# Reading a minibinder's interface with a GFA family protein

The starting design is a 79-residue helical minibinder that lays its second helix across the strands and loops of a GFA family protein from Gammaproteobacteria. Every structure and binding outcome here comes from computation, with nothing measured.

Target sequence: MIEKHIQAGGCLCGAIRYQISGPMRDVIACHCQQCQKSSGHHVAATRVAMTDFKLNQSTRLKWFHSSRSAKRGFCENCGSNLFWTKEDGSISIFAGTLDQPCGLRLSKHIFVEDKADYYDLTDNLPKFQKNG

Starting binder: GFALLEGMDEEDLEIVERFMDRAQEKHQEFMESIAEDRKNLSEEDFESSFRNHLEMFIMQIQAAMNDALDQLRERAESQ

Predicted complex (target, then binder):
């Protein structure tokens, strides 16, 4: 049997801890307006099947319902933003909350049509105006 | 009626069984989490943790259920 890799992560203060027991999508940078406002810049996230995701510590976890169908998980103690989900069988995990090393790479940029004006994208990764 | 259940063959029943196994796994994870939190948390903190674990459990069951239903629909449509 192949040994499964468990990837852990959490918020800055440690009140939220999670682990992932399945395949993780490579990281996508999202430049949409909600990601800008929620993070102060943009987010970069991986995604996993909901059934591969486990909360180990969740005392300070709160959800902000950012639309009728989507919500953003954050730590009420330290302010870390960790999760996004629209309850479609998956959960997006903000890559900066993963314990290092995580073995993932940034793979593309999405919603660049909404990107803020104070920075440029200077890498050679694919860039999509909307969801790619 | 629930036409997806009529005429289920052995492969269809295996899909349902896998869903039941996955659901039991997530249920056990949920129960272990709240049992641990009950020992360690104040009443107020436990309520918050319980809500978060319960919501996660519900999302996981829904994901597993929808996956099983998609498989059953795909098989029925391929007839």
């Amino acid at each position: 049997m192949i040994e499964k890799h468990i990837q852990a992560g959490g918020c800055l203060c440690g009140a939220i801890r999670y682990q992932i027991s399945g395949p993780m999508r490579d990281v996508i940078a999202c430049h949409c307006q909600q990601c800008q406002k929620s993070s102060g810049h943009h987010v970069a996230a991986t995604r996993v099947a909901m059934t591969d995701f486990k909360l180990n510590q969740s005392t300070r976890l709160k959800w902000f319902h950012s639309s009728r169908s989507a919500k953003r998980g954050f730590c009420e103690n330290c302010g870390s933003n960790l999760f996004w989900t629209k309850e479609d069988g998956s959960i997006s995990i903000f890559a900066g909350t993963l314990d290092q090393p995580c073995g993932l790479r940034l793979s593309k940029h999405i919603f660049v049509e909404d990107k803020a004006d104070y920075y440029d994208l200077t890498d050679n990764l694919p860039k999509f105006q909307k969801n790619g | 009626g629930f036409a997806l259940l009529e005429g289920m063959d052995e492969e269809d029943l295996e899909i349902v069984e896998r869903f039941m196994d996955r659901a039991q796994e997530k249920h056990q994870e949920f129960m272990e989490s709240i049992a641990e939190d009950r020992k360690n948390l104040s009443e107020e903190d436990f309520e918050s943790s319980f809500r978060n674990h319960l919501e996660m459990f519900i999302m996981q069951i829904q994901a597993a259920m929808n996956d099983a239903l998609d498989q059953l629909r795909e098989r029925a449509e391929s007839q």

Along helix 2, binder D45, S48, S49 and N52 make polar contacts with the target stretch from S58 to L61. Binder H53, M56, M59 and Q60 pack against a patch that includes target M50, F53 and L55, while binder E55 pairs with target K71. From helix 1, binder R22 and K26 rest on target T51.

All mutations are in the binder. Each trial is compared with the working design, the best one so far.

## Helix 2 and the target's S58–R60 loop

Q: What is the predicted effect of S48→N on binding?

A: Neutral. Asparagine keeps the serine's hydrogen bond to the backbone of target T59 and adds one to target K62. An exposed hydrogen bond competes with water, which may be why it brings no clear benefit. S48 stays.

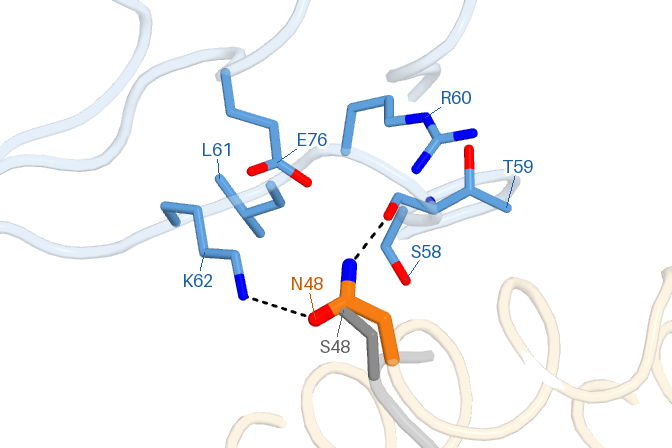
S48→N near target T59 and K62, with the old side chain gray, the new one orange and target residues blue. In every panel, a dashed line is a polar contact in that particular model; a bond that most other predictions lack is treated as absent in the text.

Q: Is a gain, a loss or no change expected from S33→T + S49→R + N52→L?

A: A large loss, and the complex can no longer be modelled with confidence. In the working design, S33 grazes target L55, S49 hydrogen-bonds to target S58, and N52 bonds to the backbone of target S58 and L61. Leucine's side chain cannot make those bonds, so it is a plausible culprit, but the mutations are not separated. None is kept.

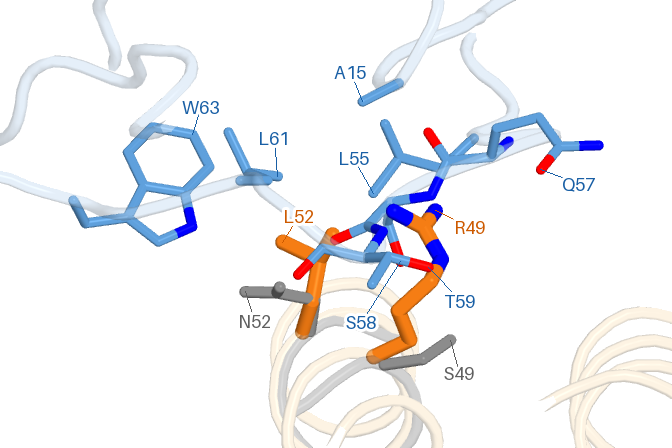
N52→L and S49→R, overlaid on the earlier pose near target S58, T59 and L61.

Q: How does N52→H alter predicted recognition of the target?

A: Recognition worsens sharply, with no reliable placement for the binder. Histidine can form hydrogen bonds, but its larger ring presents them at different angles. As with leucine, the likely problem is losing the fit of a small amide to the target backbone. N52 stays.

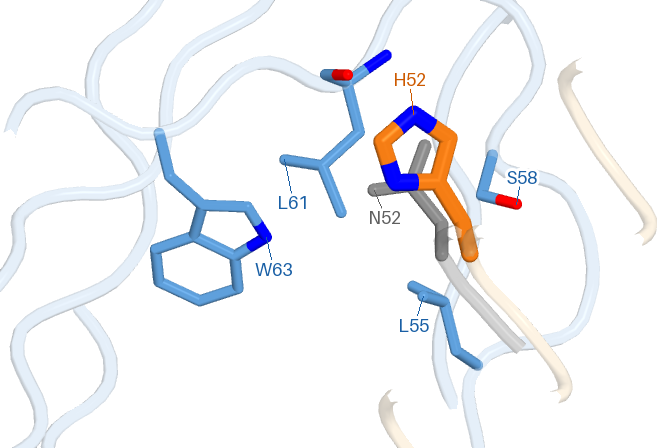
N52→H beside target L55, S58, L61 and W63.

Q: Is the D45→E variant expected to keep, gain or lose binding?

A: It is likely to keep it. Aspartate forms a salt bridge with target R60, whereas the longer glutamate finds no lasting partner. The bridge therefore seems dispensable. With nothing gained, D45 stays.

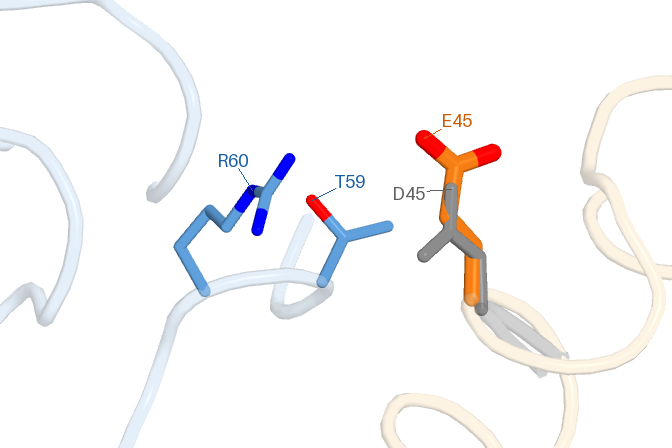
D45→E near target T59 and R60.

Q: Is D45→Y a predicted upgrade over the working design?

A: No, it is a large downgrade, and the binding pose becomes uncertain. Losing the bridge to target R60 cannot be the whole reason, since glutamate loses it too. The bulky ring or the missing negative charge may be responsible. The mutation is dropped.

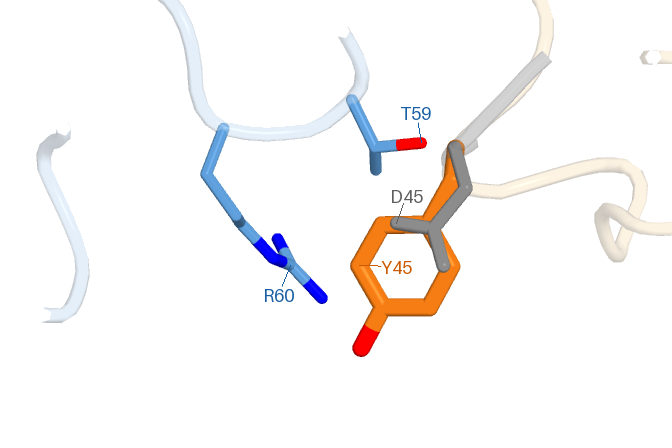
D45→Y, overlaid on the earlier pose near target T59 and R60.

## The flanks of the interface

Q: Which predicted label fits S33→L: beneficial, detrimental or neutral?

A: Beneficial. On helix 1, serine only brushes target L55, while leucine packs against target K54 and N56. Binder E29 also settles onto K54, although binder H53 loses its packing on L55. The larger nonpolar side chain probably fills space along this target strand, where even lysine offers a hydrocarbon stem. L33 joins the working design.

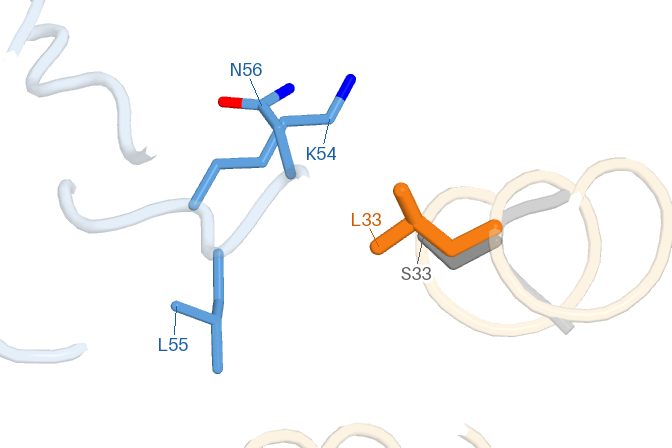
S33→L beside target K54, L55 and N56.

Q: What is the computed effect of I58→R + N66→K on binding?

A: Positive. Neither original residue holds a steady contact with the target. Binder R58 now forms a salt bridge with target E87, despite lying near the like charge of target K71, and binder K66 just reaches target D88. Elsewhere, binder L41 replaces D45 in packing on target T59. Positive charge plausibly suits this acidic loop, though neither mutation can claim the gain alone. Both are carried forward.

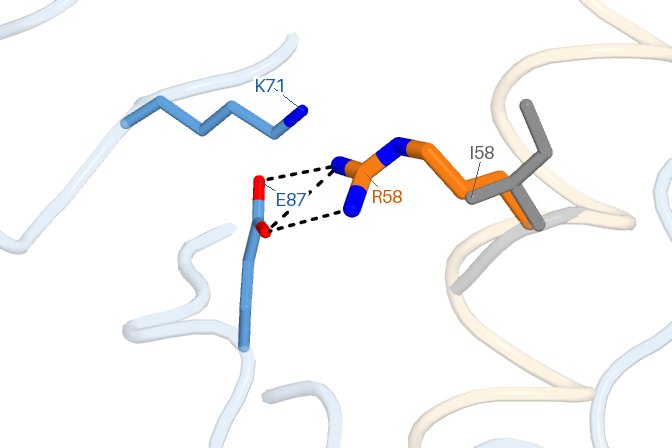
I58→R near target K71 and E87.

## Helix 1 and the central patch

Q: Gain, loss or no change in predicted binding from R22→N + E29→Q + M56→W?

A: A large loss, leaving no trustworthy model of the complex. In the working design, R22 hydrogen-bonds to target T51 and pairs with target D52, E29 packs on target K54, and M56 lies on target F53 and L55. Asparagine lacks arginine's reach and charge, and tryptophan may crowd the central patch, but the blame cannot be assigned. All are discarded.

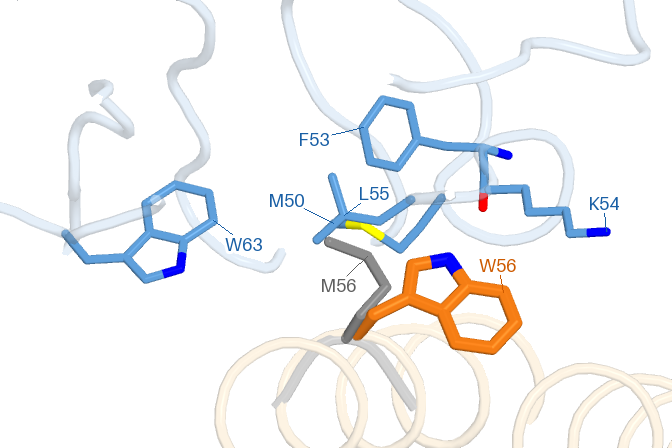
M56→W, overlaid on the earlier pose near target M50, F53 and L55.

Q: How does E36→R change the way the binder is modelled to recognise the target?

A: Recognition is essentially unchanged. Glutamate has no stable target contact, and arginine reaches the backbone of target N56 with a hydrogen bond. Holding a long, flexible side chain still may cost about what the bond returns. The working design keeps E36.

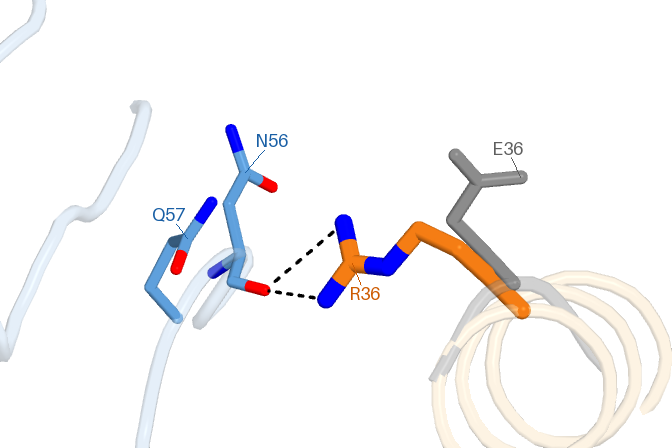
E36→R near target N56 and Q57.

Q: Should the Q24→R variant be expected to keep, gain or lose binding?

A: It is likely to keep it. Neither side chain engages the target from this spot on helix 1, so the added charge has no evident partner. Q24 stays.

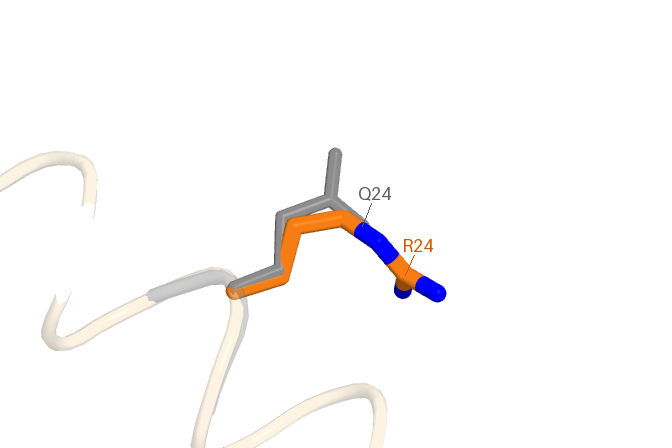
Q24→R, with no target residue close enough to be drawn.

Q: For predicted binding, is L41→H + Q60→Y an upgrade?

A: No, it is a downgrade. Histidine packs on target T59 as leucine does. Tyrosine still touches target T51, but gives up glutamine's packing on target M50 and its hydrogen bonds to the backbone of M50 and F53. Binder K26 and L33 also lose their holds on target T51 and K54, respectively, although binder E29 gains a salt bridge to K54. The contacts suggest Q60→Y is the costlier change, but it is not tested alone. Neither is kept.

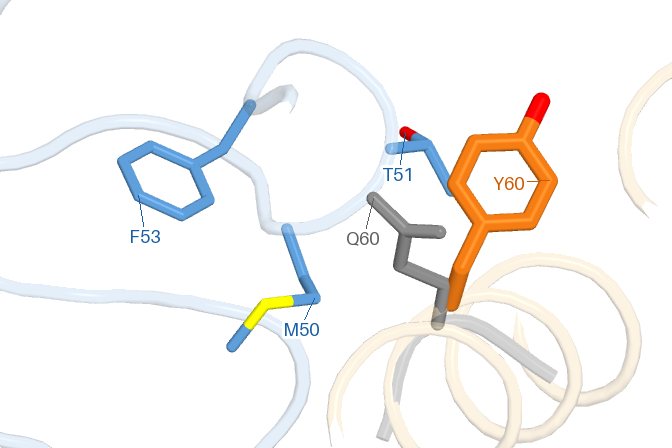
Q60→Y beside target M50, T51 and F53.

Q: Is E36→R + H53→M + D67→L predicted to be beneficial, detrimental or neutral?

A: Beneficial. R36 again bonds to the backbone of target N56. Binder H53, which by now hydrogen-bonds to target S58, gives way to a methionine that packs on target L55 and S58. Position 67 has no steady target contact before or after, and binder L41 loosens from target T59.

Since E36→R is neutral alone, the new nonpolar packing is an attractive explanation. An indirect effect of L67, or cooperation among the mutations, remains possible. All three enter the working design.

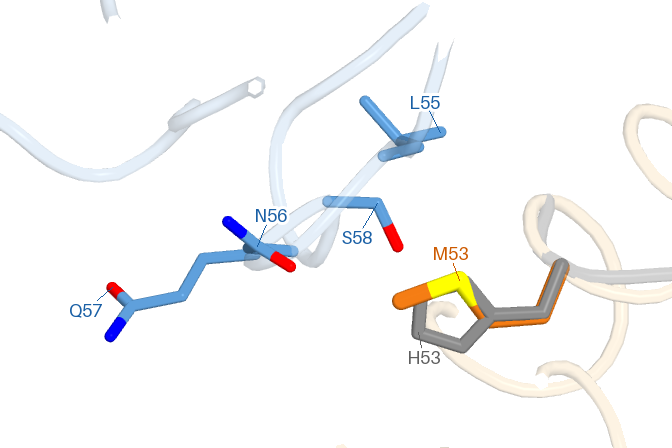
H53→M near target L55 and S58.

## Helix 2 and the loops on either side

Q: How is L41→A + Q62→M + K66→H expected to affect binding?

A: Negatively, and by a wide margin. Binder L41, Q62 and K66 lightly touch target T59, E87 and D88, respectively. Their replacements lose these contacts, while binder D45 resumes packing on T59. Such faint contacts do not readily explain so large a drop, though less positive charge near the acidic loop may contribute. The set is dropped.

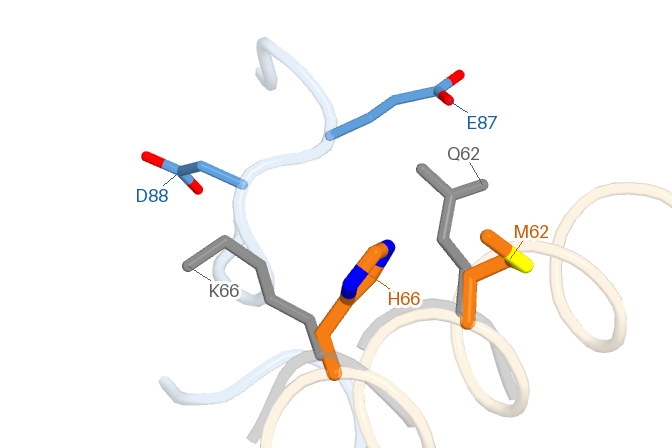
Q62→M and K66→H near target E87 and D88.

Q: Does M59→F bring a predicted gain, a loss or no change?

A: A large loss. Phenylalanine packs on the same target residues as methionine: M50, K71 and E87. Meanwhile, binder A63 loses its packing on M50, and binder R58 moves away from K71. The contacts alone leave the size of the loss unexplained, but a rigid ring may seat the helix less well than a flexible chain. M59 stays.

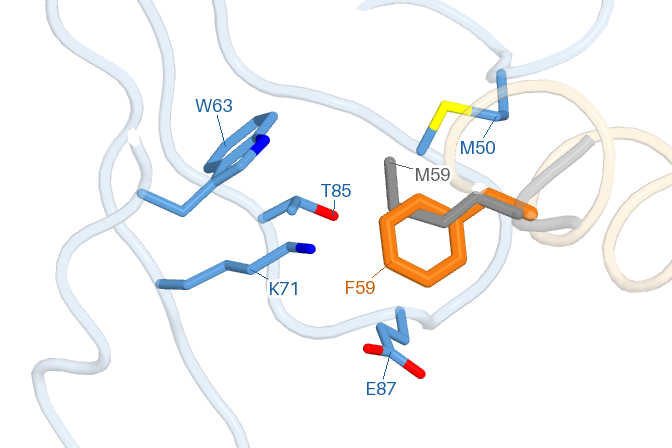
M59→F among target M50, W63, K71, T85 and E87.

Q: What does S49→E do to predicted recognition?

A: Recognition worsens. Serine by now only skims target S58 and T59. Glutamate packs on target Q57 and S58 and hydrogen-bonds to S58 and the T59 backbone, so it gains contacts yet fares worse. Stripping water from a charged group with no salt bridge in return may be the cost. S49 stays.

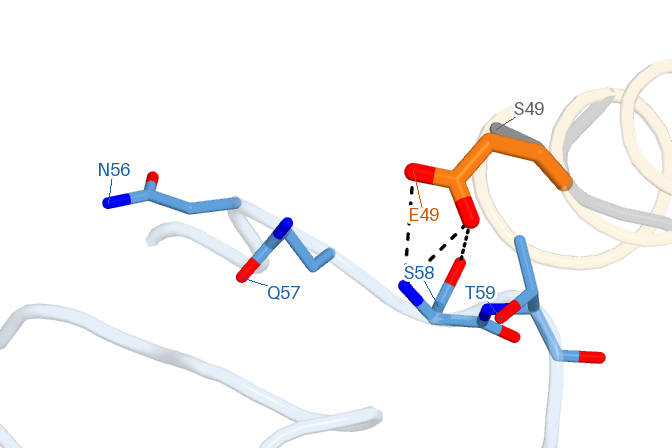
S49→E beside target Q57, S58 and T59.

Q: Is the S49→T + R58→N variant expected to keep, gain or lose binding?

A: It is likely to lose binding. Threonine grazes target S58 and T59 much as serine does, while asparagine forfeits the salt bridge to target E87. That fits a useful role for binder R58, although a cost from threonine cannot be excluded. Neither is adopted.

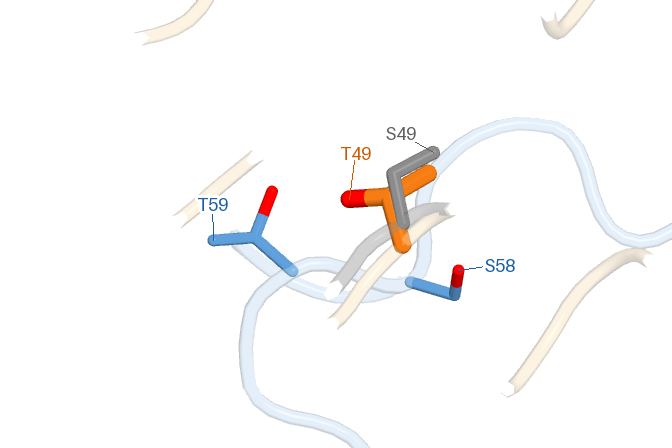
S49→T near target S58 and T59.

## What this target wants from a binder

The best design overall carries S33→L + E36→R + H53→M + I58→R + N66→K + D67→L. It is predicted to bind far better than the starting design, and its interface is modelled with confidence.

Final binder: GFALLEGMDEEDLEIVERFMDRAQEKHQEFMELIARDRKNLSEEDFESSFRNMLEMFRMQIQAAMKLALDQLRERAESQ

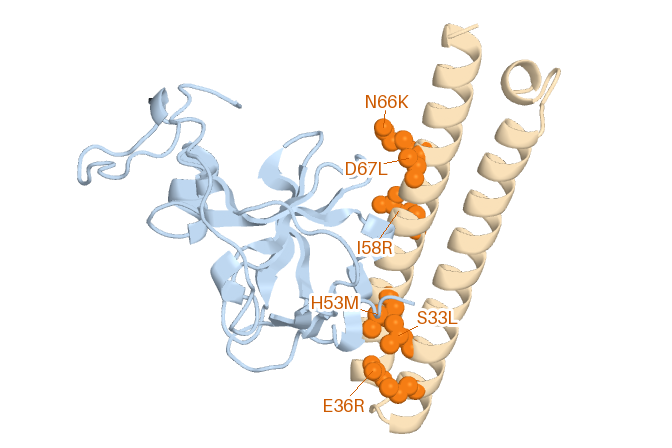
The whole final complex, with the target pale blue, the binder pale orange and side chains that differ from the start as orange spheres.

The predictions favor flexible nonpolar side chains at the centre, with binder M53, M56 and M59 covering target L55, F53 and M50. On either side, they favor amides that bond to the target backbone: binder N52 at S58 and L61, and binder Q60 at M50 and F53. The evidence from single mutations is strongest for keeping N52 and M59 and for placing leucine at binder position 33, against target K54.

Around the rim, the favored design matches charges, pairing binder R22 with target D52, binder E55 with target K71, and binder R58 with target E87. Binder K26 holds target T51, and a small, uncharged serine suits binder position 49.

The predictions disfavor rings at binder positions 45, 52 and 59, and glutamate at 49. Aromatics at 56 and 60 are also suspect, though they appear only alongside other mutations. Extra hydrogen bonds at the edge do not by themselves improve predicted binding.